Biochemist: The target is a methylated-DNA--protein-cysteine methyltransferase from Bacilli, a DNA repair protein. What chemical problem does its surface pose for a binder?

Structural biologist: The site mixes arginines and aromatic rings with glycines and exposed loop backbone. A binder has to cover that uneven surface while compensating the charged and polar groups for the water it displaces. Every structure and effect I describe is computed, not measured.

Biochemist: The target sequence is: MLQTTYSSPLGKLILLANTDALLGVWYVDQAYLGAKYDLAKIDHSGSPILTQTTEWLDDYFSGRQPAINRLPLAPQTTPFRQQVYQILTTIPYGETMTYQQITERLTQLNHHPTGSARAVGGAVGHNPISIIIPCHRVIGKNGSLTGYAGGLNRKRKLLAFEQQN

The starting design, a 65-residue minibinder, is: QNYSPLEIVMMMRKQLNEEVGALGDELEEGDGEEMSEEEEAKMQAFFELNKILHEIEEKLKKLEQ

Predicted complex (target, then binder):
């Protein structure tokens, strides 16, 4: 595993990848930084995946809408959270879904009742791959902003940024 | 047990990560509607605490240069 940093308009990010996939994108000051990884023990270096991720982020912050499927993603999380993140990647740029709507999509995906709005909130708040897995596009039923690992100010800025481009 | 101030802050951030992880597990097992105002405030408090600890960590690193 290798890590690097990226200077974004919203603050410095830490990027983590193995040889096959992107594992993490975190703001350096966020809660749950590094998830279950010990970032202090991971070497700082470049890799093809980290370079592709940097290029994706450059495109995104330039106002383009890079496709998420350009990057091999491997969030190391529970099966429930992996399903939530799969659904998050279907939310179009500049659009939003509610926690309840995601729960309904989980039920459709599994063909039986799956999860709850609370459980989806937990998954959204623990997203290991910020920005690229678009948990900032999830909102409460009254349009309220909740549950973003990078903080509500960053969530508001990302949503406003996407609506302008 | 003589930990430097920097080591203490890093230990506090690690402990905070464990608490945030546990809250996520708790929510995943939960039923019902969106997070309550109390749960949202708790998540926001974890964010603010970690941001403060990060700022302290950066300042301590500068003193040790």
């Amino acid at each position: 595993m290798l890590q690097t940093t990226y200077s974004s308009p919203l603050g410095k990010l830490i990027l983590l990848a193995n040889t096959d996939a992107l594992l993490g994108v975190w703001y350096v000051d966020q809660a749950y930084l590094g998830a279950k990884y010990d970032l202090a023990k991971i070497d700082h270096s470049g890799s093809p995946i980290l370079t592709q991720t940097t290029e994706w982020l450059d495109d995104y912050f330039s106002g383009r809408q890079p496709a998420i499927n350009r990057l091999p993603l491997a969030p190391q999380t529970t099966p429930f959270r992996q399903q939530v993140y799969q659904i998050l990647t279907t939310i179009p740029y500049g659009e939003t879904m509610t926690y309840q709507q995601i729960t309904e999509r989980l039920t459709q995906l599994n063909h039986h009742p799956t999860g709850s709005a609370r459980a989806v909130g937990g998954a959204v708040g623990h997203n290991p791959i910020s920005i690229i897995i678009p948990c900032h596009r999830v909102i409460g039923k009254n349009g309220s902003l909740t549950g973003y690992a990078g903080g509500l100010n960053r969530k508001r800025k990302l949503l406003a940024f996407e609506q302008q481009n | 047990q003589n930990y430097s101030p920097l080591e203490i802050v890093m230990m506090m951030r690690k402990q905070l990560n464990e608490e945030v992880g546990a809250l996520g597990d708790e929510l995943e097992e939960g039923d019902g509607e969106e997070m309550s105002e109390e749960e949202e405030a708790k998540m926001q408090a974890f964010f603010e605490l970690n941001k403060i600890l990060h700022e302290i960590e950066e300042k301590l690193k500068k003193l040790e240069q």

How does it sit on the target?

Structural biologist: It uses two helices and the loop between them. Helix 1 runs from the target's V28 and Y32 toward its F80 and R81. The loop passes the target's S116 and R118, and helix 2 returns toward its D29, Q30 and A31.

Biochemist: What does G32E, in the binder's loop, do?

Structural biologist: It is predicted to strengthen binding. The glycine only grazes the target's S116, A117 and R118. The glutamate lies against R118 and forms a salt bridge with it, while its backbone hydrogen bonds to S116. Nearby contacts rearrange too: the binder's L27 and E33 gain backbone hydrogen bonds and its M35 meets the target's G121, while its G30 loses a hydrogen bond and its E34 loses some packing. Pairing an acid with the arginine plausibly drives the gain, though the rearrangement may contribute. This candidate becomes the current lead.

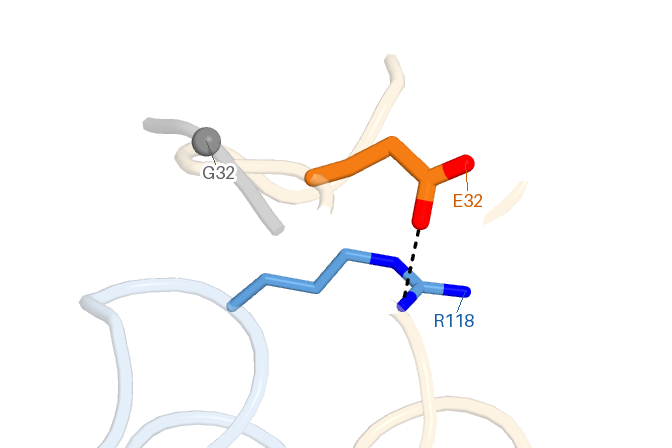
G32E is shown beside the target's R118, with the old side chain in gray, the new one in orange and the target's residues in blue. The close-ups each come from a single predicted structure, whose polar contacts are dashed; the text follows the consensus of the predictions, so the two can differ.

Biochemist: How does E39K in helix 2 fare?

Structural biologist: It is computed to be highly unfavorable. The binder's E39 forms a salt bridge with the target's R118, and with lysine there the binder has no reliable placement, so I cannot describe new contacts. The likely cause is that an attraction gives way to repulsion between two positive charges. E39 stays.

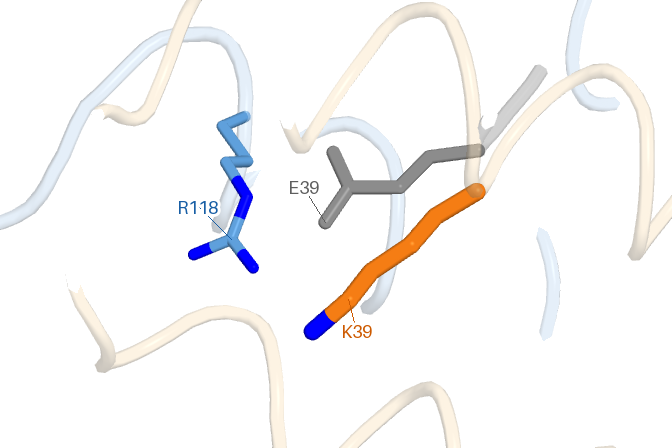
The E39K candidate is laid onto the current lead's pose, next to the target's R118.

Biochemist: And N17I, in helix 1?

Structural biologist: Predicted binding weakens sharply. The binder's N17 hydrogen bonds to the backbone of the target's Y32 and L33 and also rests against Y32. The isoleucine candidate yields no trustworthy pose. A branched hydrocarbon cannot reproduce the bonds of an amide, so it probably leaves that stretch of target backbone without a partner. The substitution is dropped.

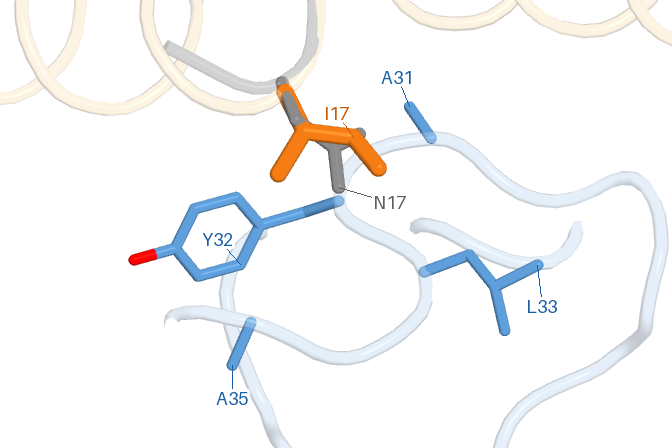
N17I is superimposed on the current lead's pose, with the target's A31, Y32, L33 and A35.

Biochemist: What happens with M35D in the loop?

Structural biologist: That substitution is predicted to weaken binding greatly. In the current lead, the methionine lies against the target's R118 and G121; with aspartate, the binder's position becomes uncertain. An acid near an arginine might look attractive, but aspartate is short and costly to remove from water. I infer that this spot suits a long, nonpolar chain that can cover the flat surface at a glycine. M35 is retained.

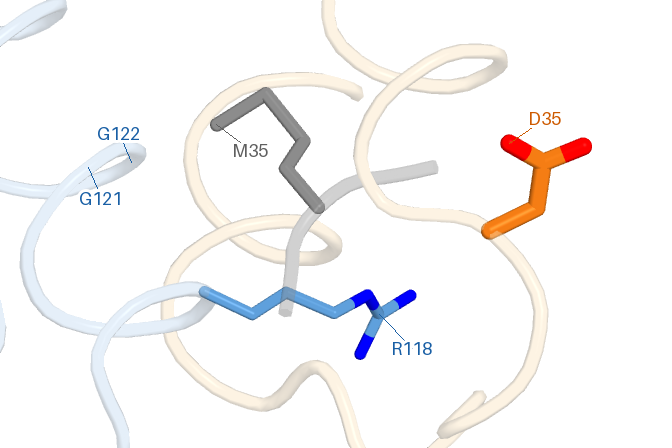
M35D is overlaid on the current lead's pose, near the target's R118, G121 and G122.

Biochemist: What about K51P, in helix 2?

Structural biologist: It is computed to be favorable. Both the lysine and the proline sit against the target's D29, and the binder's F47 gains a contact with the target's G125. Proline usually disturbs a helix because it lacks a backbone NH, and here it also removes a positive charge beside an acid. A small adjustment of helix 2 might seat F47 better, but the contacts do not fully explain the result. K51P joins G32E in the current lead.

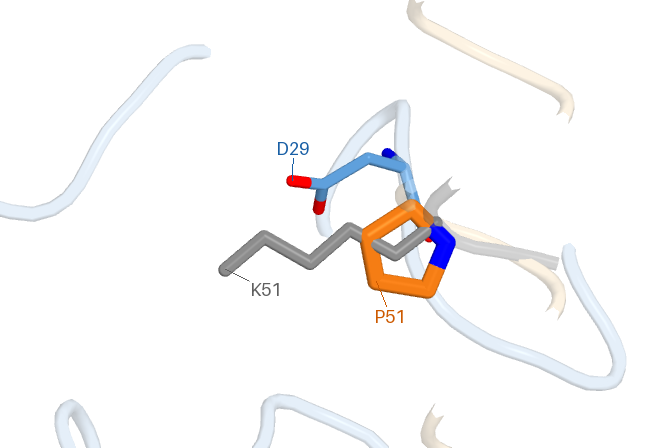
K51P appears alongside the target's D29.

Biochemist: Back in the loop, how does G30S compare?

Structural biologist: It is predicted to weaken binding. The binder's G30 only brushes the target's R118, and serine adds a hydrogen bond to that arginine. However, the binder's E32 loses its salt bridge to the same residue. The new bond seems to displace a more valuable interaction, which is why an added contact has to be judged together with its neighbors. The glycine stays.

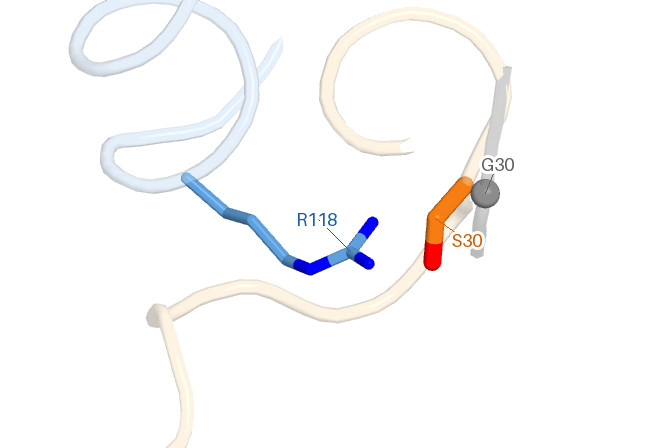
G30S is seen close up with the target's R118.

Biochemist: What is the result for L27Q in helix 1?

Structural biologist: A large loss in predicted binding. The binder's L27 nestles against the target's R118 and G122, and its backbone hydrogen bonds to R118. No dependable pose emerges with glutamine. The two side chains are broadly similar in size, so the likely problem is a polar amide where a hydrocarbon fits. The current lead keeps its leucine.

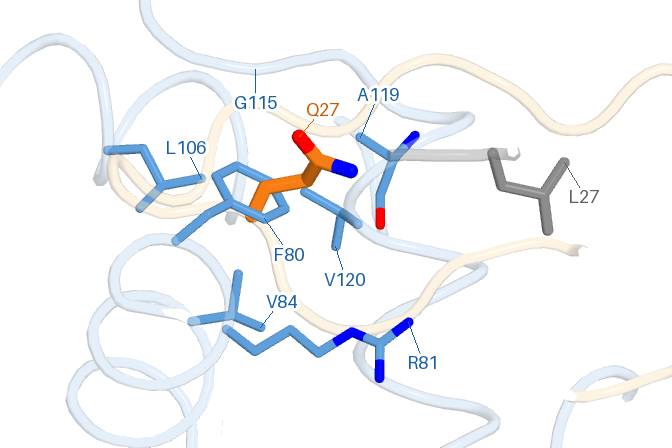
L27Q is placed on the current lead's pose, among target residues including F80, R81, V84 and A119.

Biochemist: And R13H, earlier in that helix?

Structural biologist: The computed effect is strongly unfavorable. The binder's R13 donates a hydrogen bond to the backbone of the target's V28, whereas the histidine candidate cannot be placed with confidence. Histidine is much shorter and mostly uncharged, so it probably cannot span the gap that arginine does. R13 remains.

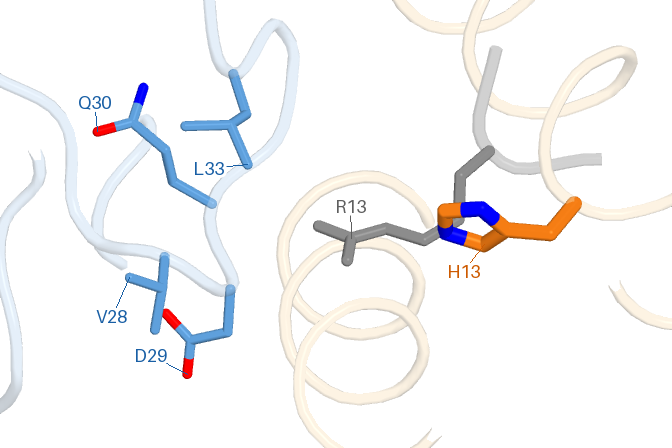
R13H is laid over the current lead's pose, with the target's V28, D29, Q30 and L33.

Biochemist: What does F46M do in helix 2?

Structural biologist: Predicted binding is essentially unchanged. Either side chain only skims the target's A31. The binder's M43 loses its contact with the target's H126, at no evident cost. Position 46 appears peripheral enough to accept either nonpolar residue, and with nothing gained, the current lead keeps F46.

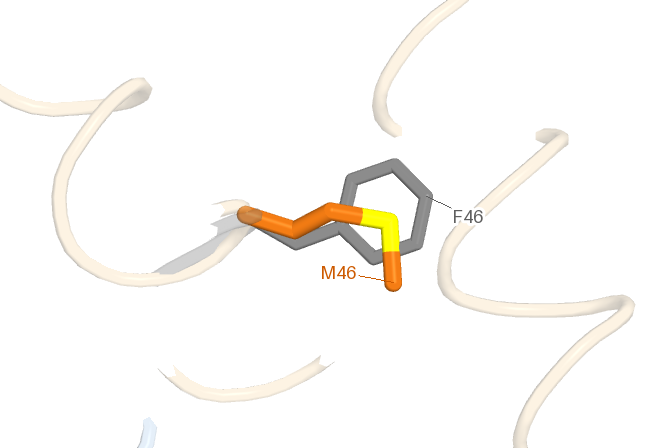
F46M is shown alone, as no target residue is close enough to be drawn.

Biochemist: How about N50E, one turn further along?

Structural biologist: It is computed to be unfavorable. Asparagine and glutamate both lie against the target's Q30 and A31, so the contacts alone do not explain the difference. One possibility is that a longer, negatively charged side chain is poorly accommodated so near the target's acidic D29. This candidate is set aside.

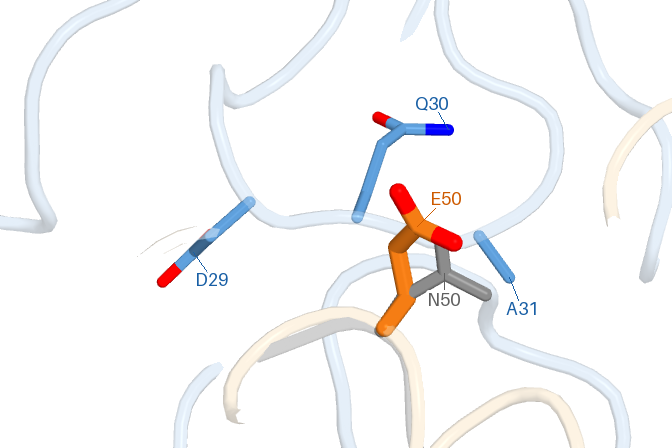
N50E is drawn with the target's D29, Q30 and A31.

Biochemist: And N50A at the same position?

Structural biologist: Alanine is predicted to strengthen binding. It touches the target's Q30 and A31 just as asparagine does, and the gain comes even though the binder's D25 loses its salt bridge with the target's R81. Again the contacts offer no direct explanation. Taken with the glutamate result, this suggests a close approach where a methyl group fits more easily than a larger polar group that must shed water. Alanine also favors helix formation. The current lead now carries G32E, K51P and N50A.

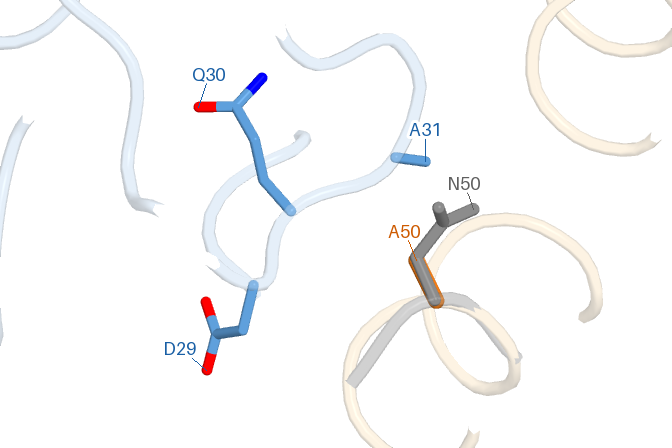
N50A is drawn with the target's D29, Q30 and A31.

Biochemist: What comes of L27S in helix 1?

Structural biologist: It is expected to weaken binding severely. Where leucine fits against the target's R118 and G122, serine holds no consistent contact, and the binder shifts. Its L16 now meets the target's A31, and its E34 reaches the target's S116 and R118. Meanwhile its E26 loses a backbone hydrogen bond to R118, and its E28 lets go of the target's T78. Since both glutamine and serine fare badly, the leucine's nonpolar bulk probably helps hold this end of the helix in place. L27 stays.

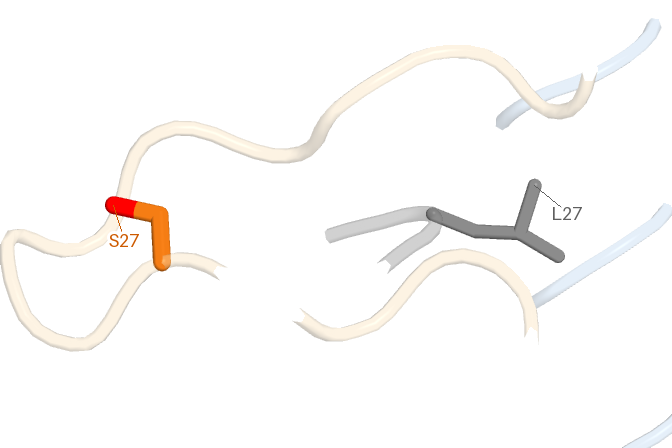
L27S is shown with the old binder laid onto the new pose, and no target residue near enough to be drawn.

Biochemist: In helix 2, how does E39R turn out?

Structural biologist: It is computed to be very unfavorable. The glutamate's salt bridge to the target's R118 is no longer possible, and the candidate has no convincing pose. Arginine and lysine differ in shape and hydrogen bonding but share a positive charge, which supports the inference that charge is what matters here. The current lead is unchanged.

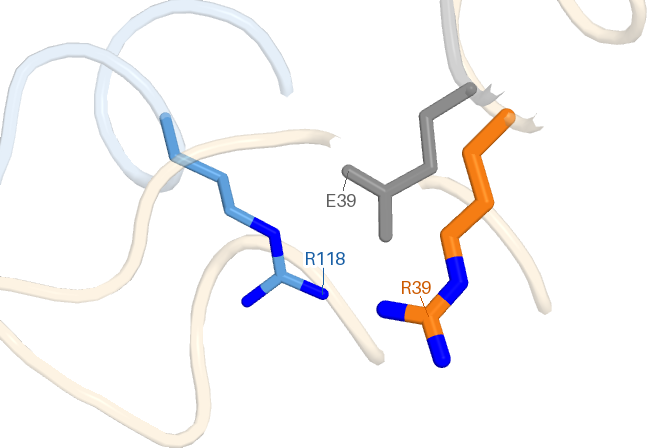
E39R is superimposed on the current lead's pose, beside the target's R118.

Biochemist: What about E28F, near the end of helix 1?

Structural biologist: Predicted binding falls steeply. The binder's E28 hydrogen bonds to the target's T78, lies against T78 and F80, and forms a salt bridge with R81. Phenylalanine finds plenty to touch, namely the target's F80, R81, A119 and G122, but makes neither polar interaction. The binder's E32 also loses its backbone bond to the target's S116 and its packing against R118. Added nonpolar contact apparently cannot repay those losses, so E28 is kept.

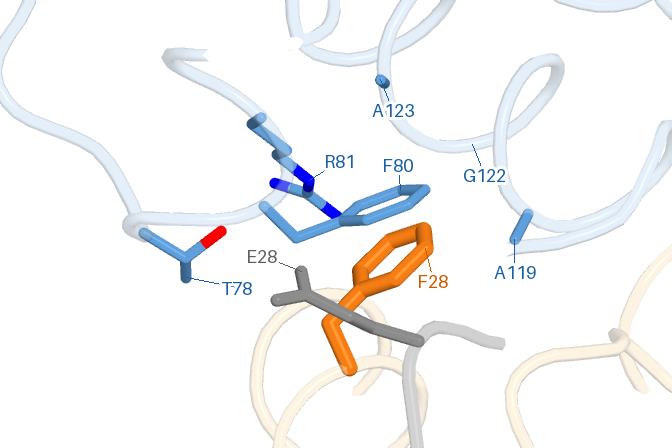
E28F is shown among the target's T78, F80, R81, A119, G122 and A123.

Biochemist: And G24S, one turn earlier?

Structural biologist: That substitution is predicted to weaken binding. The binder's G24 uses its backbone to hydrogen bond with the target's R81. Serine bonds to the target's R81, H126 and G122 backbone and presses against H126, and the binder's D25 regains its salt bridge to R81. These richer contacts do not account for a loss. Perhaps glycine allows a close approach that even a small side chain strains. G24 remains.

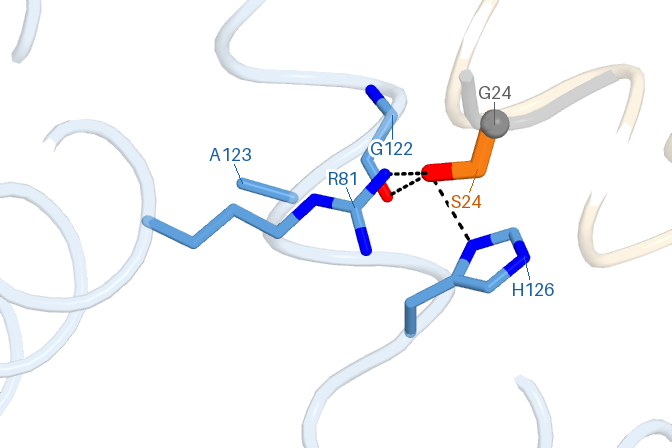
G24S appears with the target's R81, G122, A123 and H126.

Biochemist: What is the effect of E26A in the same helix?

Structural biologist: It is computed to be about neutral. The binder's E26 hydrogen bonds to the target's R118 through its backbone, and alanine preserves that bond. The acidic side chain therefore seems to add little, even this near an arginine. The substitution is not carried forward.

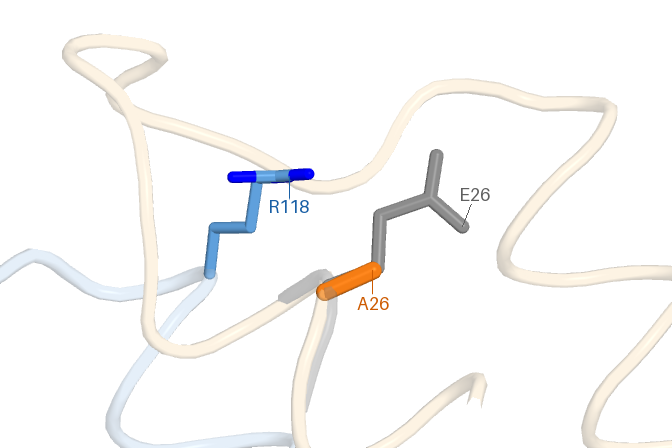
E26A is seen next to the target's R118.

Biochemist: How does N17F, also in helix 1, fare?

Structural biologist: It is predicted to weaken binding drastically. Phenylalanine cannot make the asparagine's hydrogen bonds to the backbone of the target's Y32 and L33, and the binder's placement becomes unreliable. An aromatic ring does not rescue the position any more than isoleucine does, which points to the missing amide as the shared cause, though crowding may add to it. N17 stays.

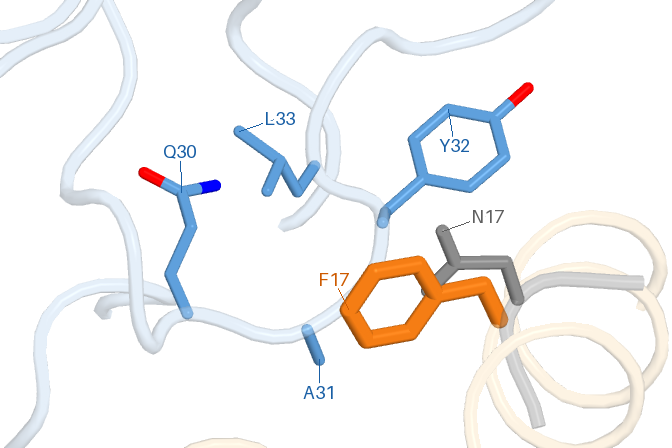
N17F is overlaid on the current lead's pose, with the target's Q30, A31, Y32 and L33.

Biochemist: Which candidate ranks best overall?

Structural biologist: The one combining G32E, N50A and K51P. It is predicted to bind far more strongly than the starting design, and its interface is modelled with confidence.

Its sequence is: QNYSPLEIVMMMRKQLNEEVGALGDELEEGDEEEMSEEEEAKMQAFFELAPILHEIEEKLKKLEQ

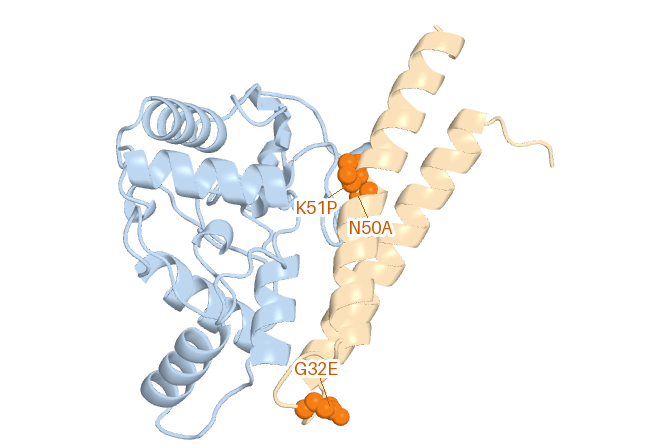
The whole final complex is shown with the target in pale blue, the binder in pale orange and the side chains that differ from the start as orange spheres.

Biochemist: So what does this target want from a binder?

Structural biologist: The predictions favor surrounding the target's R118 with two kinds of chemistry: acids at binder positions 32 and 39 for its charge, and the binder's nonpolar L27 and M35 against the arginine and the nearby glycines. They favor glutamate at binder position 28 for the target's T78 and R81. At the other end, the binder's R13 and N17 supply the reach and hydrogen bonding that suit exposed target backbone. Alanine at binder position 50 and proline at 51 are preferred, for less certain reasons, while 26 tolerates alanine and 46 methionine.

They disfavor positive charge at binder position 39, polar replacements at 27, acids at 35 or 50, nonpolar replacements at 17 or 28, and the shorter histidine at 13. They also favor leaving the binder's G24 and G30 alone, since serine at either adds hydrogen bonds yet weakens predicted binding.